# Sequential mutation of an antibody Fv against the pilus assembly protein PilZ

The target is the pilus assembly protein PilZ from Burkholderiales.

Target sequence: MSTPPAASTAPRPSVIQLAIKEKAALYAAYIPLFADGGMFIPTTRDYKLGDDVYVLLSLPEDLQRYPVAGKVAWVTPARAAANRTQGVGIRFPADDKSKALKTKIEQILGAHLGSERPTQTI

Starting Fv, heavy chain (HC) and light chain (LC), each numbered sequentially from its first residue: VH: QVHLEESGGGLVKPGGSLRLSCVASGFIFDLFSMSWIRQAPGKGLEWLSYISYSGKIISNADSMKGRFTISRDNARSSLYLQVHSLRVEDTAVYYCARQRLSTFISENAFAHWGQGTLVTVSS VL: QSALTQPPSASGTPGQRVTISCSGSSSILEDTGIHWYQQLPGTAPKLLIYSDNKRPSGVPDRFSGSRSGTSASLAISGLRSEDEADYYCAAELGDSNRWVFGTGTKVTVL

All structures and outcomes described here are computed; no experiment has tested any of them.

## HC Q99F with HC F104Y

The first variant carries two mutations in CDR-H3, Q99F and F104Y, and the pair is predicted to strengthen binding relative to the starting design. In that design, HC F104 packs against PilZ I16, L18 and P42, a greasy patch on the target's strands. Y104 keeps all three contacts and adds a side-chain hydrogen bond to the backbone of P42. HC residue 99 makes only a marginal contact with PilZ E22, as glutamine or as phenylalanine. Elsewhere, LC N97 loses its packing on PilZ K21. The new hydrogen bond is a plausible source of the gain, since tyrosine adds a polar group while remaining aromatic, but the two mutations arrive together and this variant cannot divide the credit. Both are carried forward.

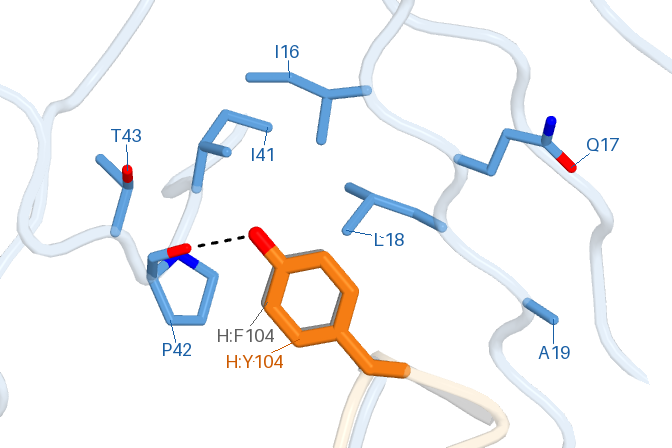
HC F104Y beside PilZ I16, L18 and P42, with the old side chain in gray, the new one in orange and the target's residues in blue. In every panel, a dashed line is a polar contact in that particular model; the description keeps to bonds found in a majority of the models.

## HC Y104F

This variant returns position 104 to phenylalanine while keeping F99, and the mutation is predicted to weaken binding relative to the best design so far. Y104 packs on PilZ I16, L18 and P42 and hydrogen-bonds to the backbone of P42. F104 still packs on L18 and P42, but the hydrogen bond and the contact with I16 are gone. Two changes appear further away: HC T103 loses its backbone-to-backbone hydrogen bond with PilZ A19, while HC D30 gains a hydrogen bond to H112. The likeliest reason for the loss is that phenylalanine has no hydroxyl group to replace the missing bond, although the disturbance at T103 may also contribute. Y104 stays.

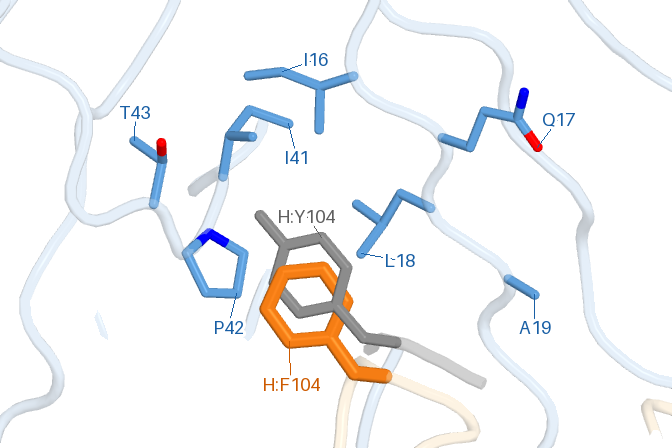
HC Y104F beside PilZ I16, L18 and P42.

## HC T103V

With T103V, next to Y104 in CDR-H3, the modelled interface improves over the best design so far. T103 packs on PilZ I20 and shares a backbone-to-backbone hydrogen bond with A19. V103 preserves that bond and widens the packing to L18, I20 and P42. Valine is close to threonine in size but wholly nonpolar, which probably suits this hydrophobic surface better than a side chain carrying a hydroxyl. The mutation is carried forward, joining F99 and Y104.

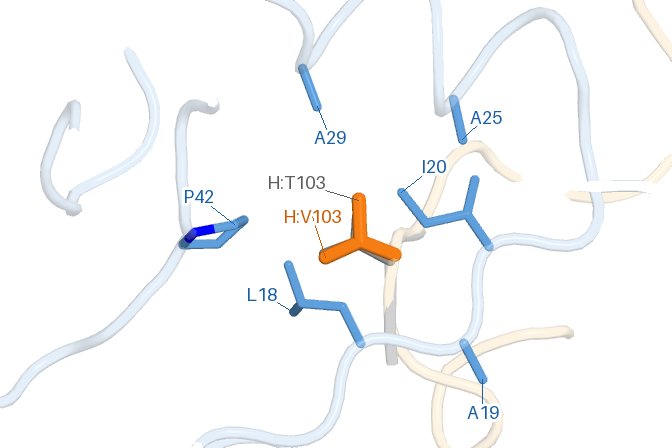
HC T103V beside PilZ L18, I20 and P42.

## LC D31L

D31L, in CDR-L1, leaves predicted binding about where it was, so the best design so far is unchanged. Neither the aspartate nor the leucine makes a lasting contact with PilZ. Replacing a charged side chain with a greasy one might matter at a buried position, but here it appears to have no partner to gain or lose. D31 is kept.

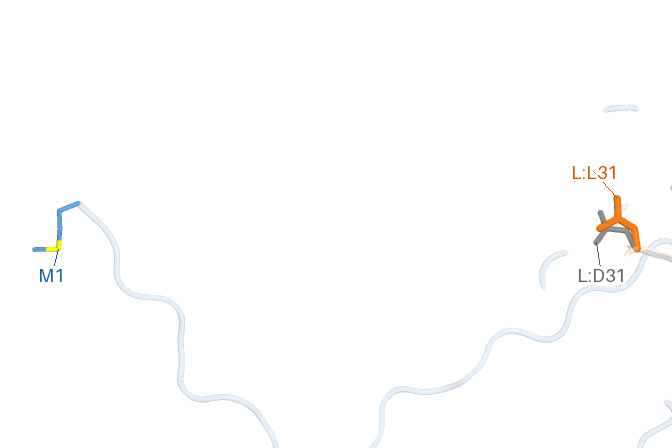
LC D31L, with PilZ M1 the nearby target residue drawn.

## HC I105K

I105K places a charged residue near the end of the CDR-H3 contact region, and the variant is predicted to bind about as well as the best design so far. I105 packs on PilZ A19, whereas K105 only grazes it. A19 is small and offers little surface to cover, which may be why losing most of this contact has no visible cost. The isoleucine is retained.

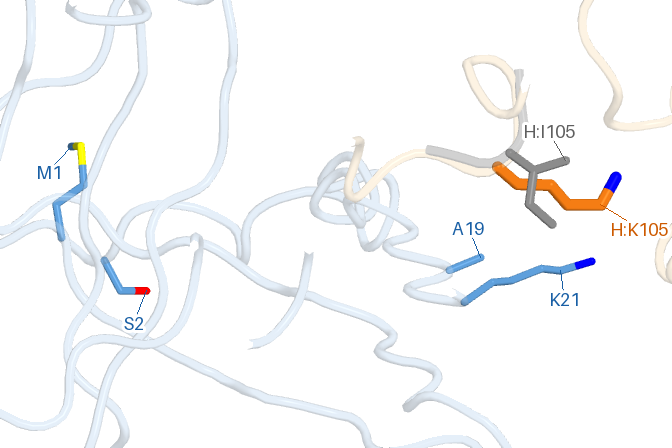
HC I105K beside PilZ A19 and K21.

## HC Y104F, with V103 in place

The same Y104F mutation is now made beside V103 rather than T103, and once more it is predicted to destabilize the complex. This comparison is cleaner than the earlier one. Both side chains pack on PilZ L18 and P42, and the one recorded difference is the tyrosine's hydrogen bond to the backbone of P42, which phenylalanine cannot make. That points to the hydroxyl as the valuable part of Y104, with the aromatic ring alone falling short. Y104 remains in the best design so far.

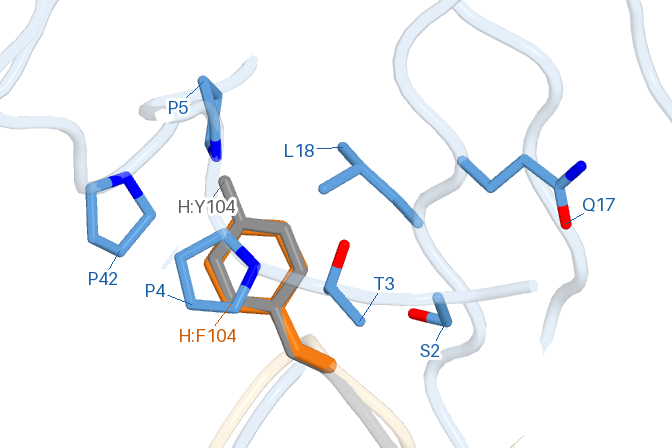
HC Y104F beside PilZ L18 and P42, in the design carrying V103.

## HC F32V

F32V, in CDR-H1, is predicted to stabilize the complex, and it is carried forward. The contacts do not make the reason obvious. F32 packs on PilZ A24, in a helix, while the smaller V32 makes only slight contact with A24 and E22. The neighbouring CDR-H3 loop shifts its contacts as well: HC L101 gains packing on E22 but loses A25, and HC I105 loses A19. By count, this looks like a poorer interface. One possibility is that a smaller side chain lets the surrounding loops settle more favourably, but nothing in the contacts confirms it.

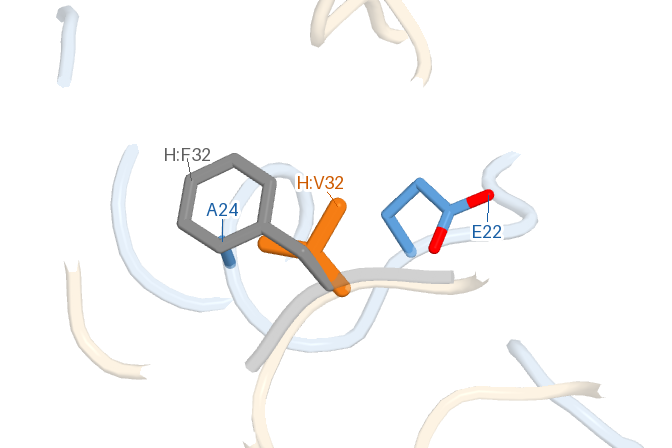
HC F32V beside PilZ E22 and A24.

## HC I105W

I105W puts the largest natural side chain at position 105, and the modelled interface deteriorates relative to the best design so far. It does so despite a longer list of contacts. I105 now packs on PilZ K21; W105 packs on S2, A19 and K21, and its backbone hydrogen-bonds to S2. The added contacts evidently do not pay for themselves, perhaps because so bulky a group is hard to accommodate here. I105 is kept.

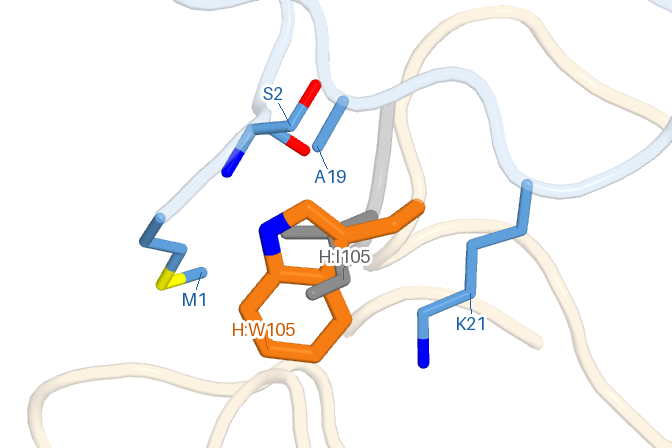
HC I105W beside PilZ S2, A19 and K21.

## HC I28T

The variant with I28T, at the edge of CDR-H1, is predicted to bind about as well as the best design so far. I28 packs on PilZ R117, and T28 makes no lasting contact with the target. Threonine is smaller and more polar, so the loss of packing is unsurprising. That it goes unpunished suggests the contact with R117 contributes little. I28 stays.

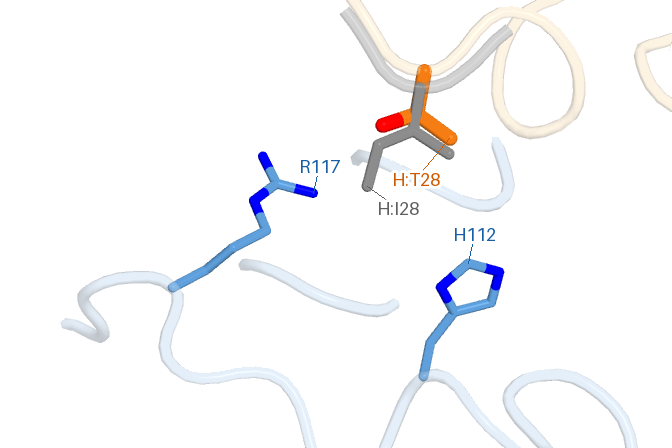
HC I28T beside PilZ H112 and R117.

## HC S54G with HC I105G

Here two heavy-chain mutations are made together, S54G in CDR-H2 and I105G in CDR-H3, and the pair is predicted to weaken binding. S54 hydrogen-bonds to PilZ E61 through both its backbone and its side chain; G54 keeps only the backbone bond. HC G55 and K56 gain backbone hydrogen bonds to E61, yet the design still ranks lower. At position 105, packing on K21 gives way to a faint contact with A19. Glycine removes the side chain at both sites, and the variant cannot show which removal matters more. Neither mutation is kept.

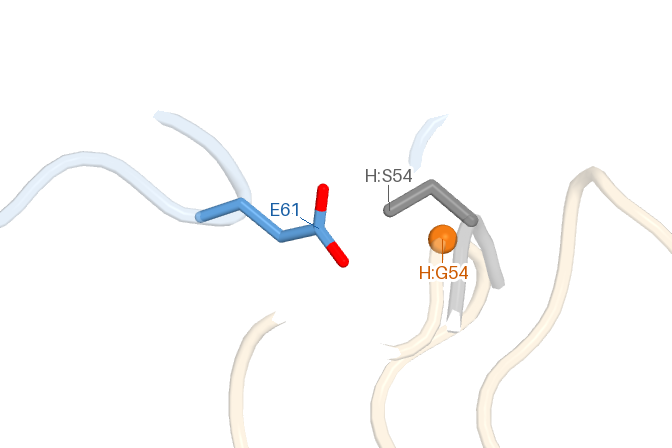
HC S54G beside PilZ E61.

## HC L31I

L31I exchanges one CDR-H1 side chain for another of the same composition but different branching, and it is predicted to weaken binding. The contacts offer no explanation. L31 and I31 alike pack on PilZ K23, A24 and H112 and share backbone-to-backbone hydrogen bonds with K23 and A24, while HC Y53 even gains packing on E22. A difference in fit too fine for a contact list to register is possible, but unproven. L31 is retained.

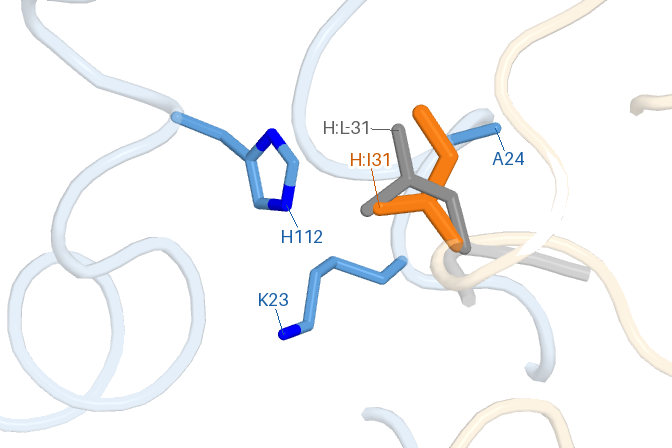
HC L31I beside PilZ K23, A24 and H112.

## HC L101P

L101P, in CDR-H3, produces no clear change in predicted binding. L101 packs on PilZ E22, A24 and I122; P101 packs on E22, A24 and A25, so one small set of contacts is traded for another of similar extent. HC I28 also loses its packing on R117, a contact that the I28T variant already suggests is dispensable. Both side chains are nonpolar, which may be enough at this position. L101 is kept.

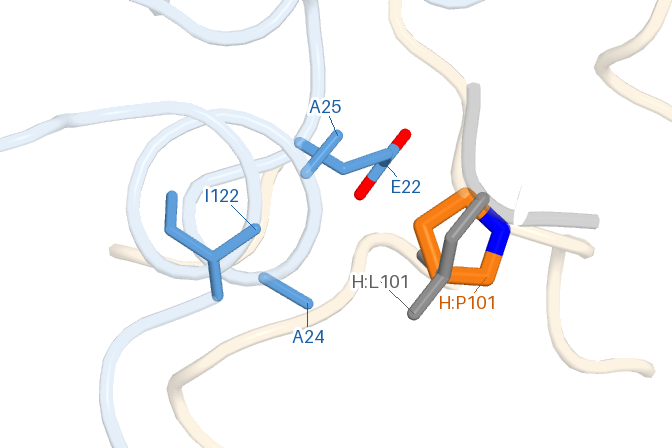
HC L101P beside PilZ E22, A24, A25 and I122.

## HC L31M with LC N97E

One mutation on each chain, HC L31M and LC N97E, gives a variant predicted to perform about the same as the best design so far. M31 keeps the backbone bonds and packing of L31 and reaches Y27 as well. On the light chain, N97 hydrogen-bonds to PilZ K21, and E97 forms a salt bridge with it instead. HC Y53 again gains packing on E22. LC E92 and D95 already pair with K21, so a third acid may add little. An effect of one mutation could also be hiding an opposite effect of the other. Neither is carried forward.

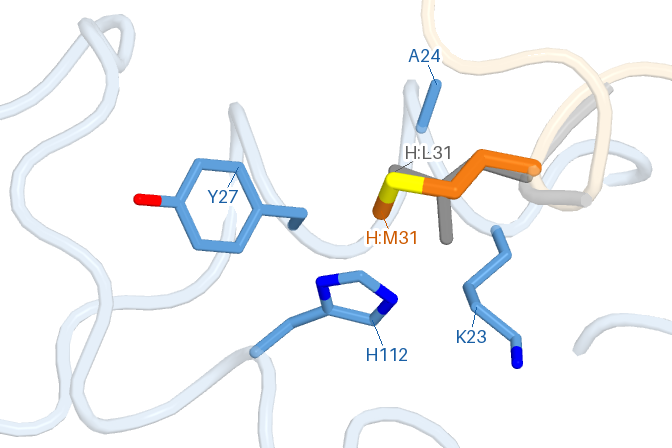
HC L31M beside PilZ K23, A24, Y27 and H112.

## HC V103I with LC D95G

The paired mutations HC V103I and LC D95G are predicted to destabilize the complex. I103 packs on PilZ L18, I20, I41 and P42, one residue more than V103, but the backbone-to-backbone hydrogen bond with A19 disappears. G95 has no acidic side chain, so the salt bridge between D95 and K21 is replaced by a backbone hydrogen bond to the same lysine. Either loss could plausibly account for the result, and the pair does not separate them. V103 and D95 both stay.

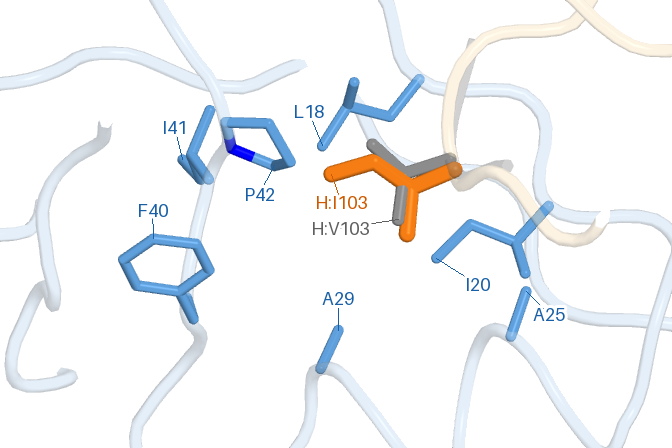
HC V103I beside PilZ L18, I20, I41 and P42.

## The final design

The overall best is the design that carries HC Q99F, F104Y, T103V and F32V, with the light chain unchanged. It is predicted to bind far better than the starting design.

Final sequence: VH: QVHLEESGGGLVKPGGSLRLSCVASGFIFDLVSMSWIRQAPGKGLEWLSYISYSGKIISNADSMKGRFTISRDNARSSLYLQVHSLRVEDTAVYYCARFRLSVYISENAFAHWGQGTLVTVSS VL: QSALTQPPSASGTPGQRVTISCSGSSSILEDTGIHWYQQLPGTAPKLLIYSDNKRPSGVPDRFSGSRSGTSASLAISGLRSEDEADYYCAAELGDSNRWVFGTGTKVTVL

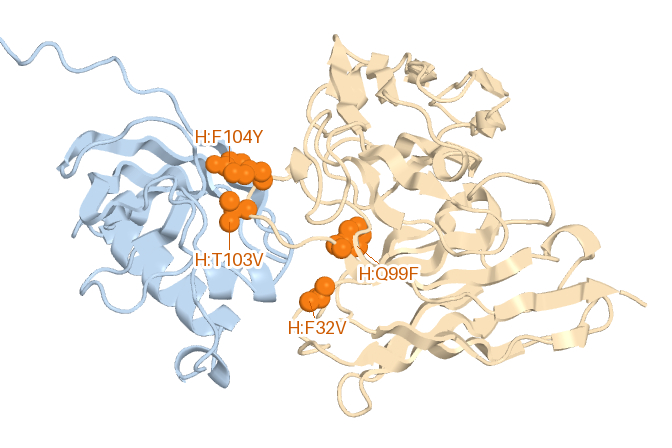
The whole final complex, with PilZ in pale blue, the binder in pale orange and the side chains that differ from the start as orange spheres.

## What this target wants from a binder

The predictions favor a CDR-H3 that meets the PilZ strands with nonpolar surface and a well-placed polar group. At HC 104, tyrosine is the clearest lesson: it packs on L18 and P42 and hydrogen-bonds to the P42 backbone, and phenylalanine ranks lower in both direct comparisons. At HC 103, valine is favored over threonine. Isoleucine there remains doubtful, because it was tried only alongside the loss of LC D95.

PilZ K21 calls for acidic partners, supplied by LC E92 and D95, although the value of each is not isolated. PilZ E61 is held by hydrogen bonds from HC S52, Y53 and S54, which makes small polar side chains in CDR-H2 a sensible choice, again without a clean test.

In CDR-H1, leucine is favored over isoleucine at HC 31, and valine over phenylalanine at HC 32, though the contacts explain neither preference. HC 28 and 101 tolerate the substitutions tried, as does HC 105 with lysine, but tryptophan at 105 is best avoided. More contacts do not reliably mean stronger predicted binding: W105 gains several and still ranks lower.